# Substitutions in a minibinder against an iron-sulfur cluster biosynthesis protein

The target is an iron-sulfur cluster biosynthesis protein from Actinospicaceae, or possibly one domain of it. Its binding site spans a helix, several strands and neighboring loops, with both nonpolar and polar side chains.

Target sequence: MLALTDTAVGVIHDLTTQPGLPDGTGLRIAPQAGDNGVGPAFALSLSQAPQAADEVIETADTRVYLEPGVAQQLDDKVLDAHIDEQGEIAFLISQQQPPHTPWQGE

The starting binder, 86 residues long: SRIFKSGNTAEIWEDKKGVGAVLNTKNGILLLRAYKKGYPFFPPFKTTKEERKEFKEVAEEFLKKVKDKKIKKRIERKINKEFPNQ

Modelled complex:
């Protein structure tokens, strides 16, 4: 299951709780067009509700909706967010770090 | 808030953090936000000609409320890049 950093949760919460948004609004992650042989490209959007087969990640008041193929691709990943000096939001996807594995258990 | 003939709805607001606007459609949500530093907007995954026209109207009203000229120009350029013929 895709893991979310505290920063990502905070950013997504801010984006999805704006005035005028319906209850249940979450960040939806789906494939971006043009992923023919290029590495995974994801489109981020605000969605009023999950689509029928979406994986739903809910923590506190924050919802992330994953298109099923994306859910599989991101099962071992972490979603992080960064706000740069210009105020732009950048989402970053990285590998989940395993729990600290004992060196003697290798 | 505004209701378009399509049934889509829009809201524009100003709060202590800045200016915001949203267009709610059955295909997704278009959000514009101008804090003291600009957020990128999230266009829907697919848009129709009607949604682009409605969004242009919402975006124009939103930009009138953005006071910081640098932020306004930056958001305007991003909108024009995403929707160049609207």
């Amino acid at each position: 299951m895709l893991a979310l950093t505290d920063t990502a949760v905070g950013v997504i919460h801010d984006l999805t709780t704006q005035p005028g948004l319906p209850d249940g609004t979450g960040l939806r992650i789906a494939p971006q067009a043009g992923d023919n042989g290029v590495g995974p490209a994801f489109a981020l959007s605000l969605s009023q509700a999950p689509q029928a087969a979406d994986e739903v990640i809910e923590t506190a008041d924050t919802r992330v909706y994953l298109e099923p193929g994306v859910a599989q691709q991101l099962d071992d990943k972490v979603l992080d967010a960064h706000i740069d000096e210009q105020g732009e939001i950048a989402f970053l996807i990285s590998q989940q770090q395993p729990p600290h594995t004992p060196w003697q258990g290798e | 808030s505004r209701i378009f003939k399509s049934g889509n709805t829009a809201e524009i607001w100003e709060d202590k953090k800045g200016v915001g606007a949203v267009l709610n459609t059955k295909n997704g949500i278009l959000l514009l936000r101008a804090y003291k530093k600009g957020y990128p907007f999230f266009p829907p995954f697919k848009t129709t000609k009607e949604e682009r026209k409605e969004f242009k109207e919402v975006a124009e009203e939103f930009l009138k409320k953005v006071k910081d000229k640098k932020i306004k120009k930056r958001i305007e350029r991003k909108i024009n890049k995403e929707f160049p013929n609207q």

All structures and binding effects here are computational predictions, with no experimental measurements behind them. Each mutant is made from, and compared with, the best design so far, called the incumbent. Substitutions are always in the binder, and target residues are identified as such.

## 1. N24I/R33K/P40V

How does N24I/R33K/P40V compare with the starting design?

It is superior by the score and becomes the incumbent. In strand 3, N24 hydrogen-bonds to the backbone of target G20, whereas I24 rests against target L21, P22 and Q48. K33 in strand 4 loses the arginine's hydrogen bond to target Q18, and V40 in strand 5 only grazes target L15 and I89. A nonpolar side chain plausibly suits the target's leucine-proline loop, but no substitution is isolated.

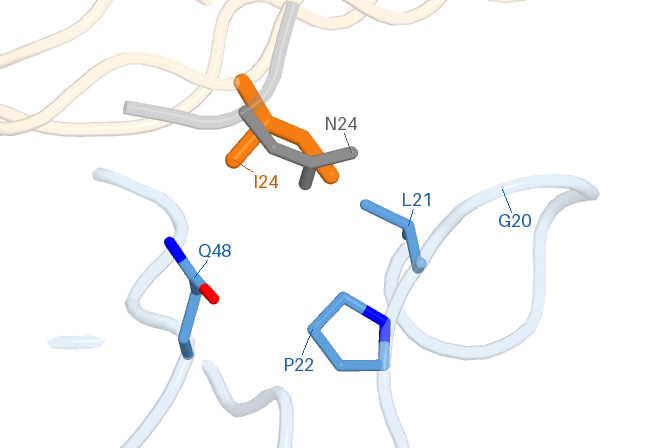
N24I beside target G20, L21, P22 and Q48, with the old side chain gray, the new one orange and target residues blue. In every panel, a dashed line is a polar contact in that particular model; the description keeps to bonds found in a majority of the models.

## 2. K33Y/Y35H/V40I

What follows from K33Y/Y35H/V40I?

The score is essentially unchanged, and the incumbent stays. I40 fits more closely against target L15 and I89, but Y33 finds no lasting partner, and loop residue H35 loses the tyrosine's hydrogen bond to target D14. The gain and loss may cancel.

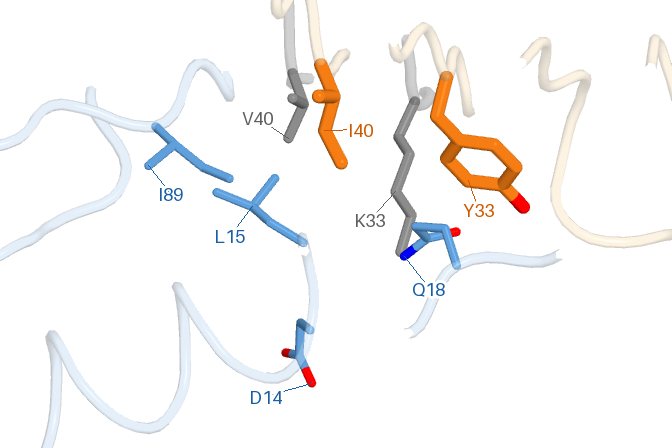
V40I and K33Y with target D14, L15, Q18 and I89.

## 3. I24F/F42G/K78H

How does I24F/F42G/K78H fare?

It is far inferior by the score and is discarded. The binder cannot be placed reliably, so only the old contacts offer clues. F42, in strand 5, lies against target L27, L44, S45, L46 and F91. Glycine removes that side chain and may loosen the strand, although the bulkier F24 or the replacement of helix residue K78 could also contribute.

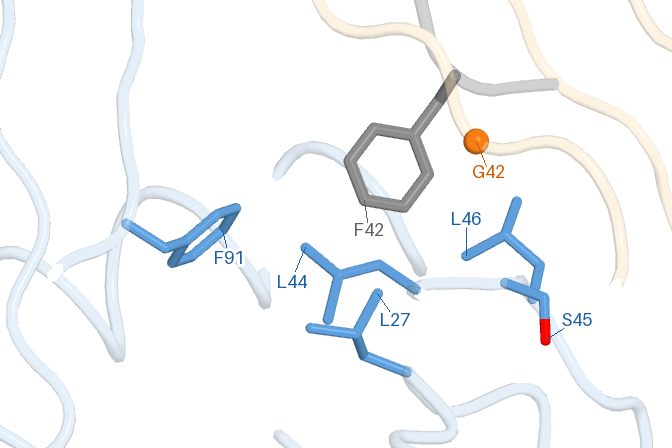
F42G with target L27, L44, S45, L46 and F91.

## 4. E11M/K37Q/K78H

What is the effect of E11M/K37Q/K78H?

It is computed to be about neutral and is not kept. M11 in strand 2 leans on target P19, while loop position 37 remains marginal. In helix 2, H78 gives up the lysine's salt bridge to target E88. That bridge appears dispensable or compensated here, making K78H a less likely culprit in mutant 3.

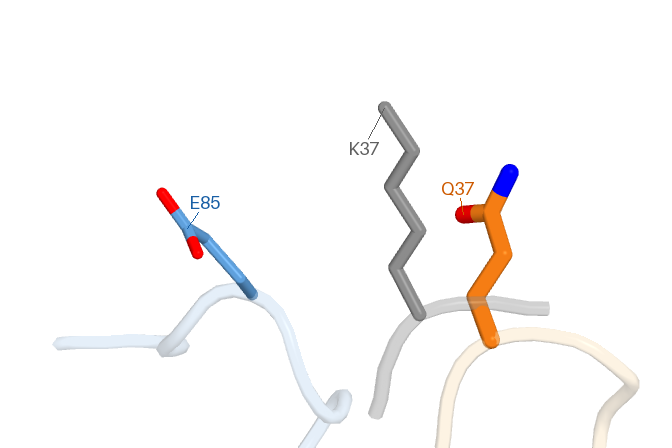
K37Q near target E85.

## 5. L31R

What does L31R do on its own?

The substitution is computed to be unfavorable, so leucine stays. From strand 4, L31 nestles among target L15, Q18 and L46. Arginine keeps these neighbors and adds hydrogen bonds to the backbone of target D14 and L15. Those bonds probably fail to repay the cost of drawing a charge out of water beside leucines.

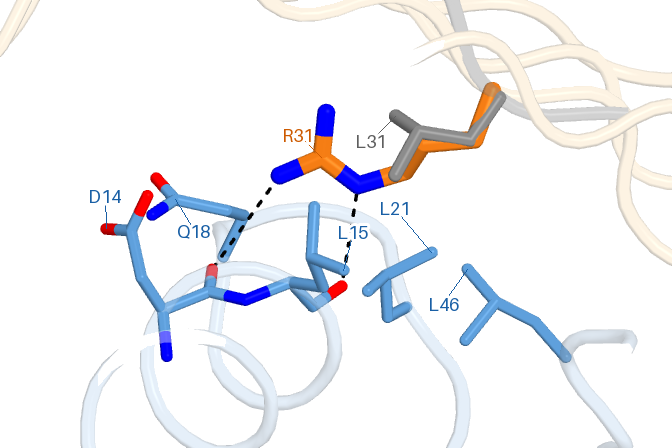
L31R among target D14, L15, Q18, L21 and L46.

## 6. E11D/I24T/F42Q

Where does E11D/I24T/F42Q stand?

It scores about level with the incumbent, which is retained. D11 is peripheral, and T24 keeps target P22 and Q48 but loses L21. Q42 exchanges the ring's broad packing for a hydrogen bond to the backbone of target L44, while still touching target L46. Position 42 apparently need not be aromatic.

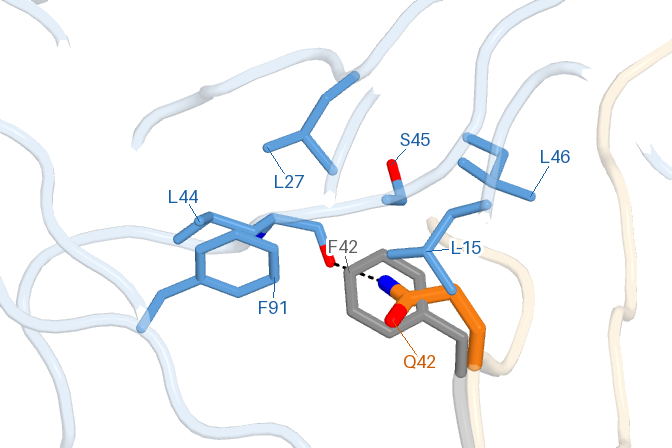
F42Q with target L27, L44, L46 and F91.

## 7. I29S/L31Y/K37H

How does the design respond to I29S/L31Y/K37H?

The combination is computed to be strongly unfavorable and is dropped. Loop residue I29 covers target L21, L46, S47 and Q48, whereas the small, polar serine merely brushes target S45 and L46. Y31 keeps the leucine's partners, and H37 stays marginal. Lost nonpolar coverage at 29 is a likely cause, though tyrosine may also fit poorly.

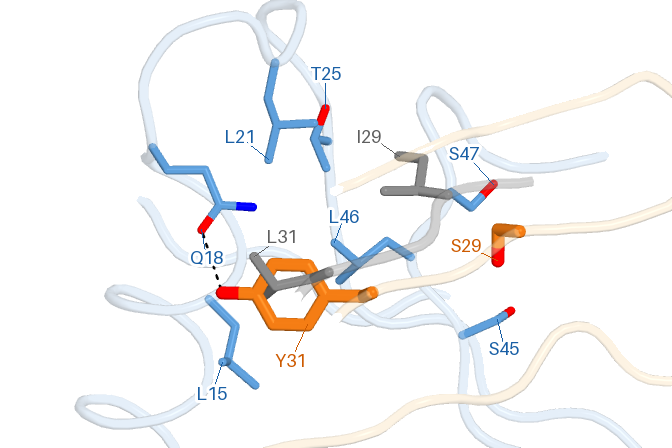
L31Y and I29S with target L15, Q18, L21 and L46.

## 8. I29V/L31V/K33E

What comes of I29V/L31V/K33E?

By the score it is much inferior, and the incumbent stands. V29 gains a backbone hydrogen bond with target L46, but its packing shrinks to target L21. V31 no longer reaches target L15 or Q18, while E33 hydrogen-bonds to the latter. The shorter valines may underfill the interface, and the charge reversal at 33 may add a cost.

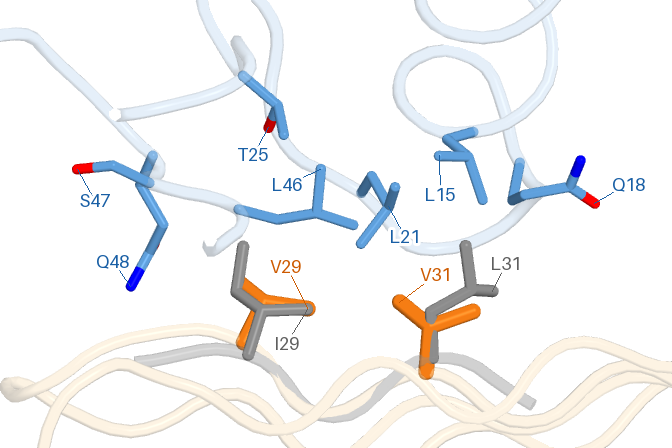
I29V and L31V with target L15, Q18, L21, L46 and Q48.

## 9. F42L

What does F42L do on its own?

It is computed to be favorable and is carried forward. Of the ring's partners, L42 keeps only target L46, but the following binder loop engages: the P43 backbone hydrogen-bonds to target S45, and F45 meets target R28 and A30. A smaller nonpolar side chain may let this segment settle closer, so a substitution's benefit can lie with its neighbors.

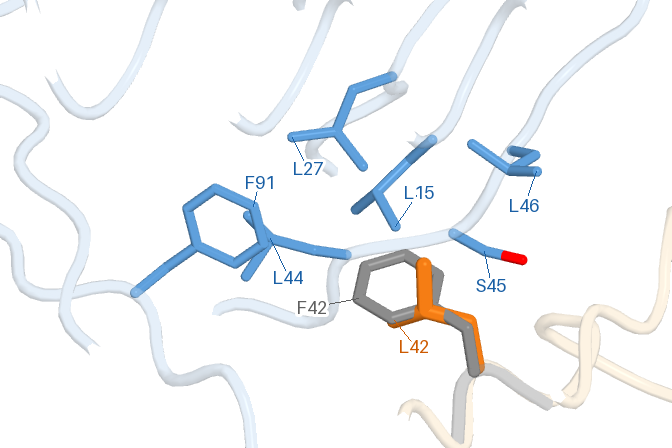
F42L with target L27, L44, S45, L46 and F91.

## 10. I3K

How does I3K compare with the incumbent?

The score hardly moves, and the substitution is not adopted. Neither isoleucine nor lysine at this strand 1 position makes sustained contact with the target, consistent with the neutral result.

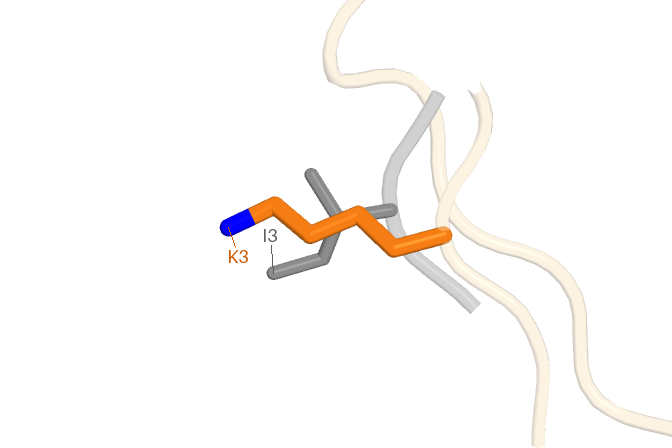
I3K, with no target residue near enough to draw.

## 11. K17I/V40R/P43V

What happens with K17I/V40R/P43V?

This mutant is inferior by the score and is set aside. Like V40 in the incumbent, R40 lies against target L15 and I89, and it adds a hydrogen bond to the backbone of target G87. However, binder Y39 loses its backbone pairing with target G87 and I89, and V43 loses the backbone bond to target S45. Loop position 17 has no stable contact either way. Disturbed backbone bonding may explain the decline.

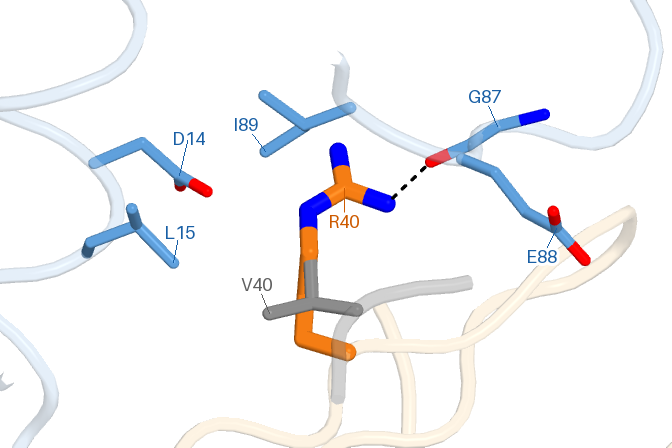
V40R with target D14, L15, G87, E88 and I89.

## 12. I24Q/K33R/V40H

How does I24Q/K33R/V40H perform?

It is computed to be unfavorable, leaving the incumbent in place. Q24 trades packing against target L21 for a hydrogen bond to the backbone of target G20, echoing the original asparagine. R33 lacks the bond to target Q18 that K33 now makes, while H40 keeps the valine's partners and bonds to the backbone of target I89. Polar groups at 24 and 40 may suit these greasy surfaces poorly.

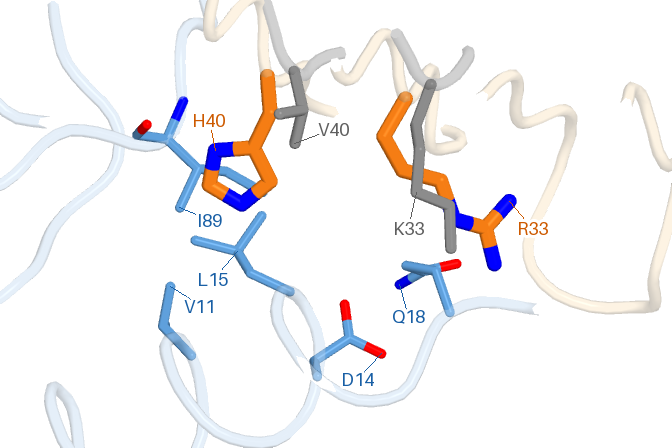
V40H and K33R with target V11, D14, L15, Q18 and I89.

## 13. K17T/I29V/P43D

What results from K17T/I29V/P43D?

The score marks it as inferior, and it is not kept. T17 gains a hydrogen bond to target D14, but V29 retains only target L46, letting go of L21, S47 and Q48. D43 loses the backbone bond to target S45. These losses plausibly outweigh the gain.

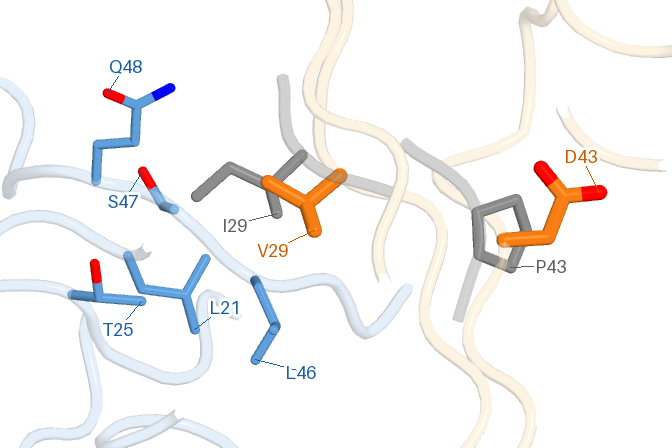
I29V and P43D with target L21, T25, L46, S47 and Q48.

## 14. I3K/V22A/L30P

Where does I3K/V22A/L30P stand?

Superior by the score, it becomes the incumbent. A22 in strand 3 has less contact with target L21 than valine does, and positions 3 and 30 stay off the interface. Elsewhere, binder W13 gains a hydrogen bond to target Q18 but leaves target P19. The contacts do not clearly explain the gain. Since I3K alone is neutral, alanine may be making room, or proline may be stiffening the loop between I29 and L31.

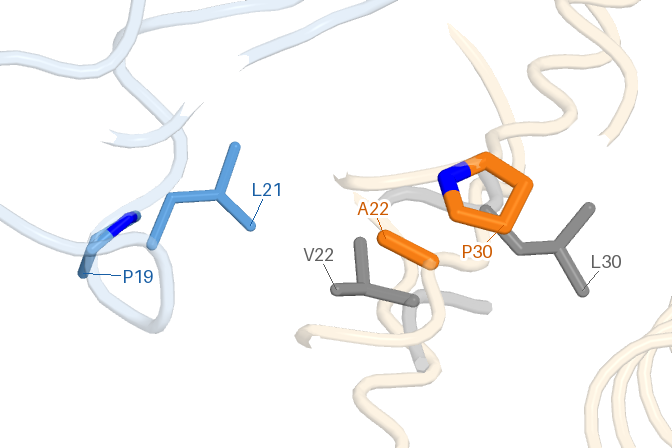
V22A and L30P with target P19 and L21.

## 15. K33R/V40Q/K46Y

What is the effect of K33R/V40Q/K46Y?

It is computed to be highly unfavorable and is rejected. In this incumbent, K33 forms a salt bridge with target D14 and lies along target L15; arginine turns to target Q18 instead. Q40 puts a polar amide by target L15 and I89, while loop position 46 stays unengaged. The lost bridge and the polarity mismatch could both contribute.

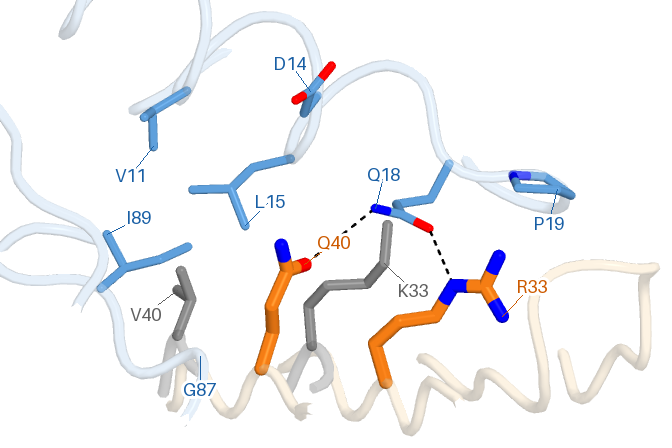
V40Q and K33R with target D14, L15, Q18 and I89.

## 16. R2I/I29V/Y39V

How does R2I/I29V/Y39V fare?

It is far inferior by the score, so the incumbent remains. Y39 in strand 5 pairs its backbone with target G87 and I89 and rests on target G87 and E88, whereas V39 only skims that stretch. V29 preserves the isoleucine's contacts here, and position 2 in strand 1 is off the interface. Lost strand pairing is the likeliest explanation, though Y39V is not tested alone.

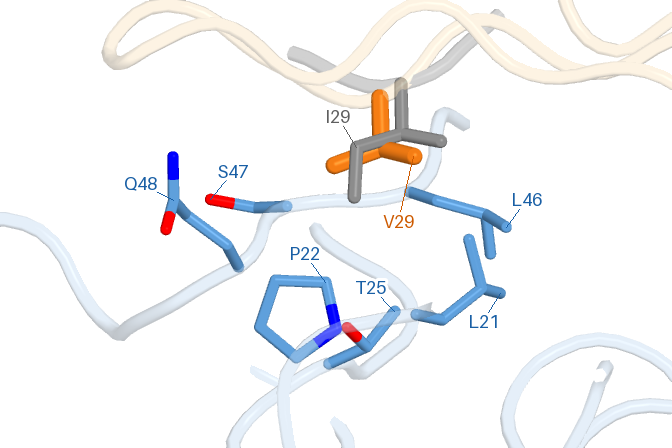
I29V with target L21, P22, T25, L46, S47 and Q48.

## The resulting design

The best design is mutant 14, far superior to the start by the score and with a confidently predicted interface. It carries I3K/V22A/N24I/L30P/R33K/P40V/F42L.

Its sequence: SRKFKSGNTAEIWEDKKGVGAALITKNGIPLLKAYKKGYVFLPPFKTTKEERKEFKEVAEEFLKKVKDKKIKKRIERKINKEFPNQ

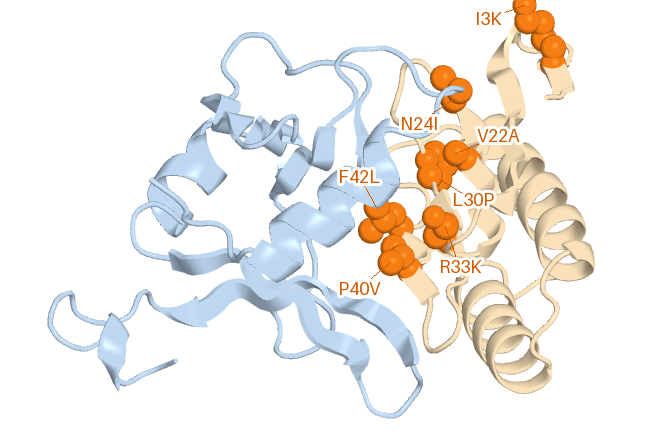
The final complex, with the target pale blue, the binder pale orange and side chains that differ from the start as orange spheres.

## What this target wants

The predictions favor an aliphatic core on the binder: I24 against target L21 and P22, I29 against target L46 and Q48, L31 between target L15 and L46, V40 against target L15 and I89, and L42 on target L46. Single substitutions support leucine over arginine at 31 and over phenylalanine at 42. The other preferences are inferred from combinations.

Around that core, the predictions favor backbone pairing of I29 with target L46 and of Y39 with target G87 and I89. Lysine at 33 and tyrosine at 35 give target D14 an opposite charge and a hydrogen-bond donor.

They disfavor shortening 29 or 31, putting polar or charged side chains at 40, and combinations containing valine at 39 or glycine at 42. In these models, an added hydrogen bond is a poor trade for lost nonpolar packing or strand pairing.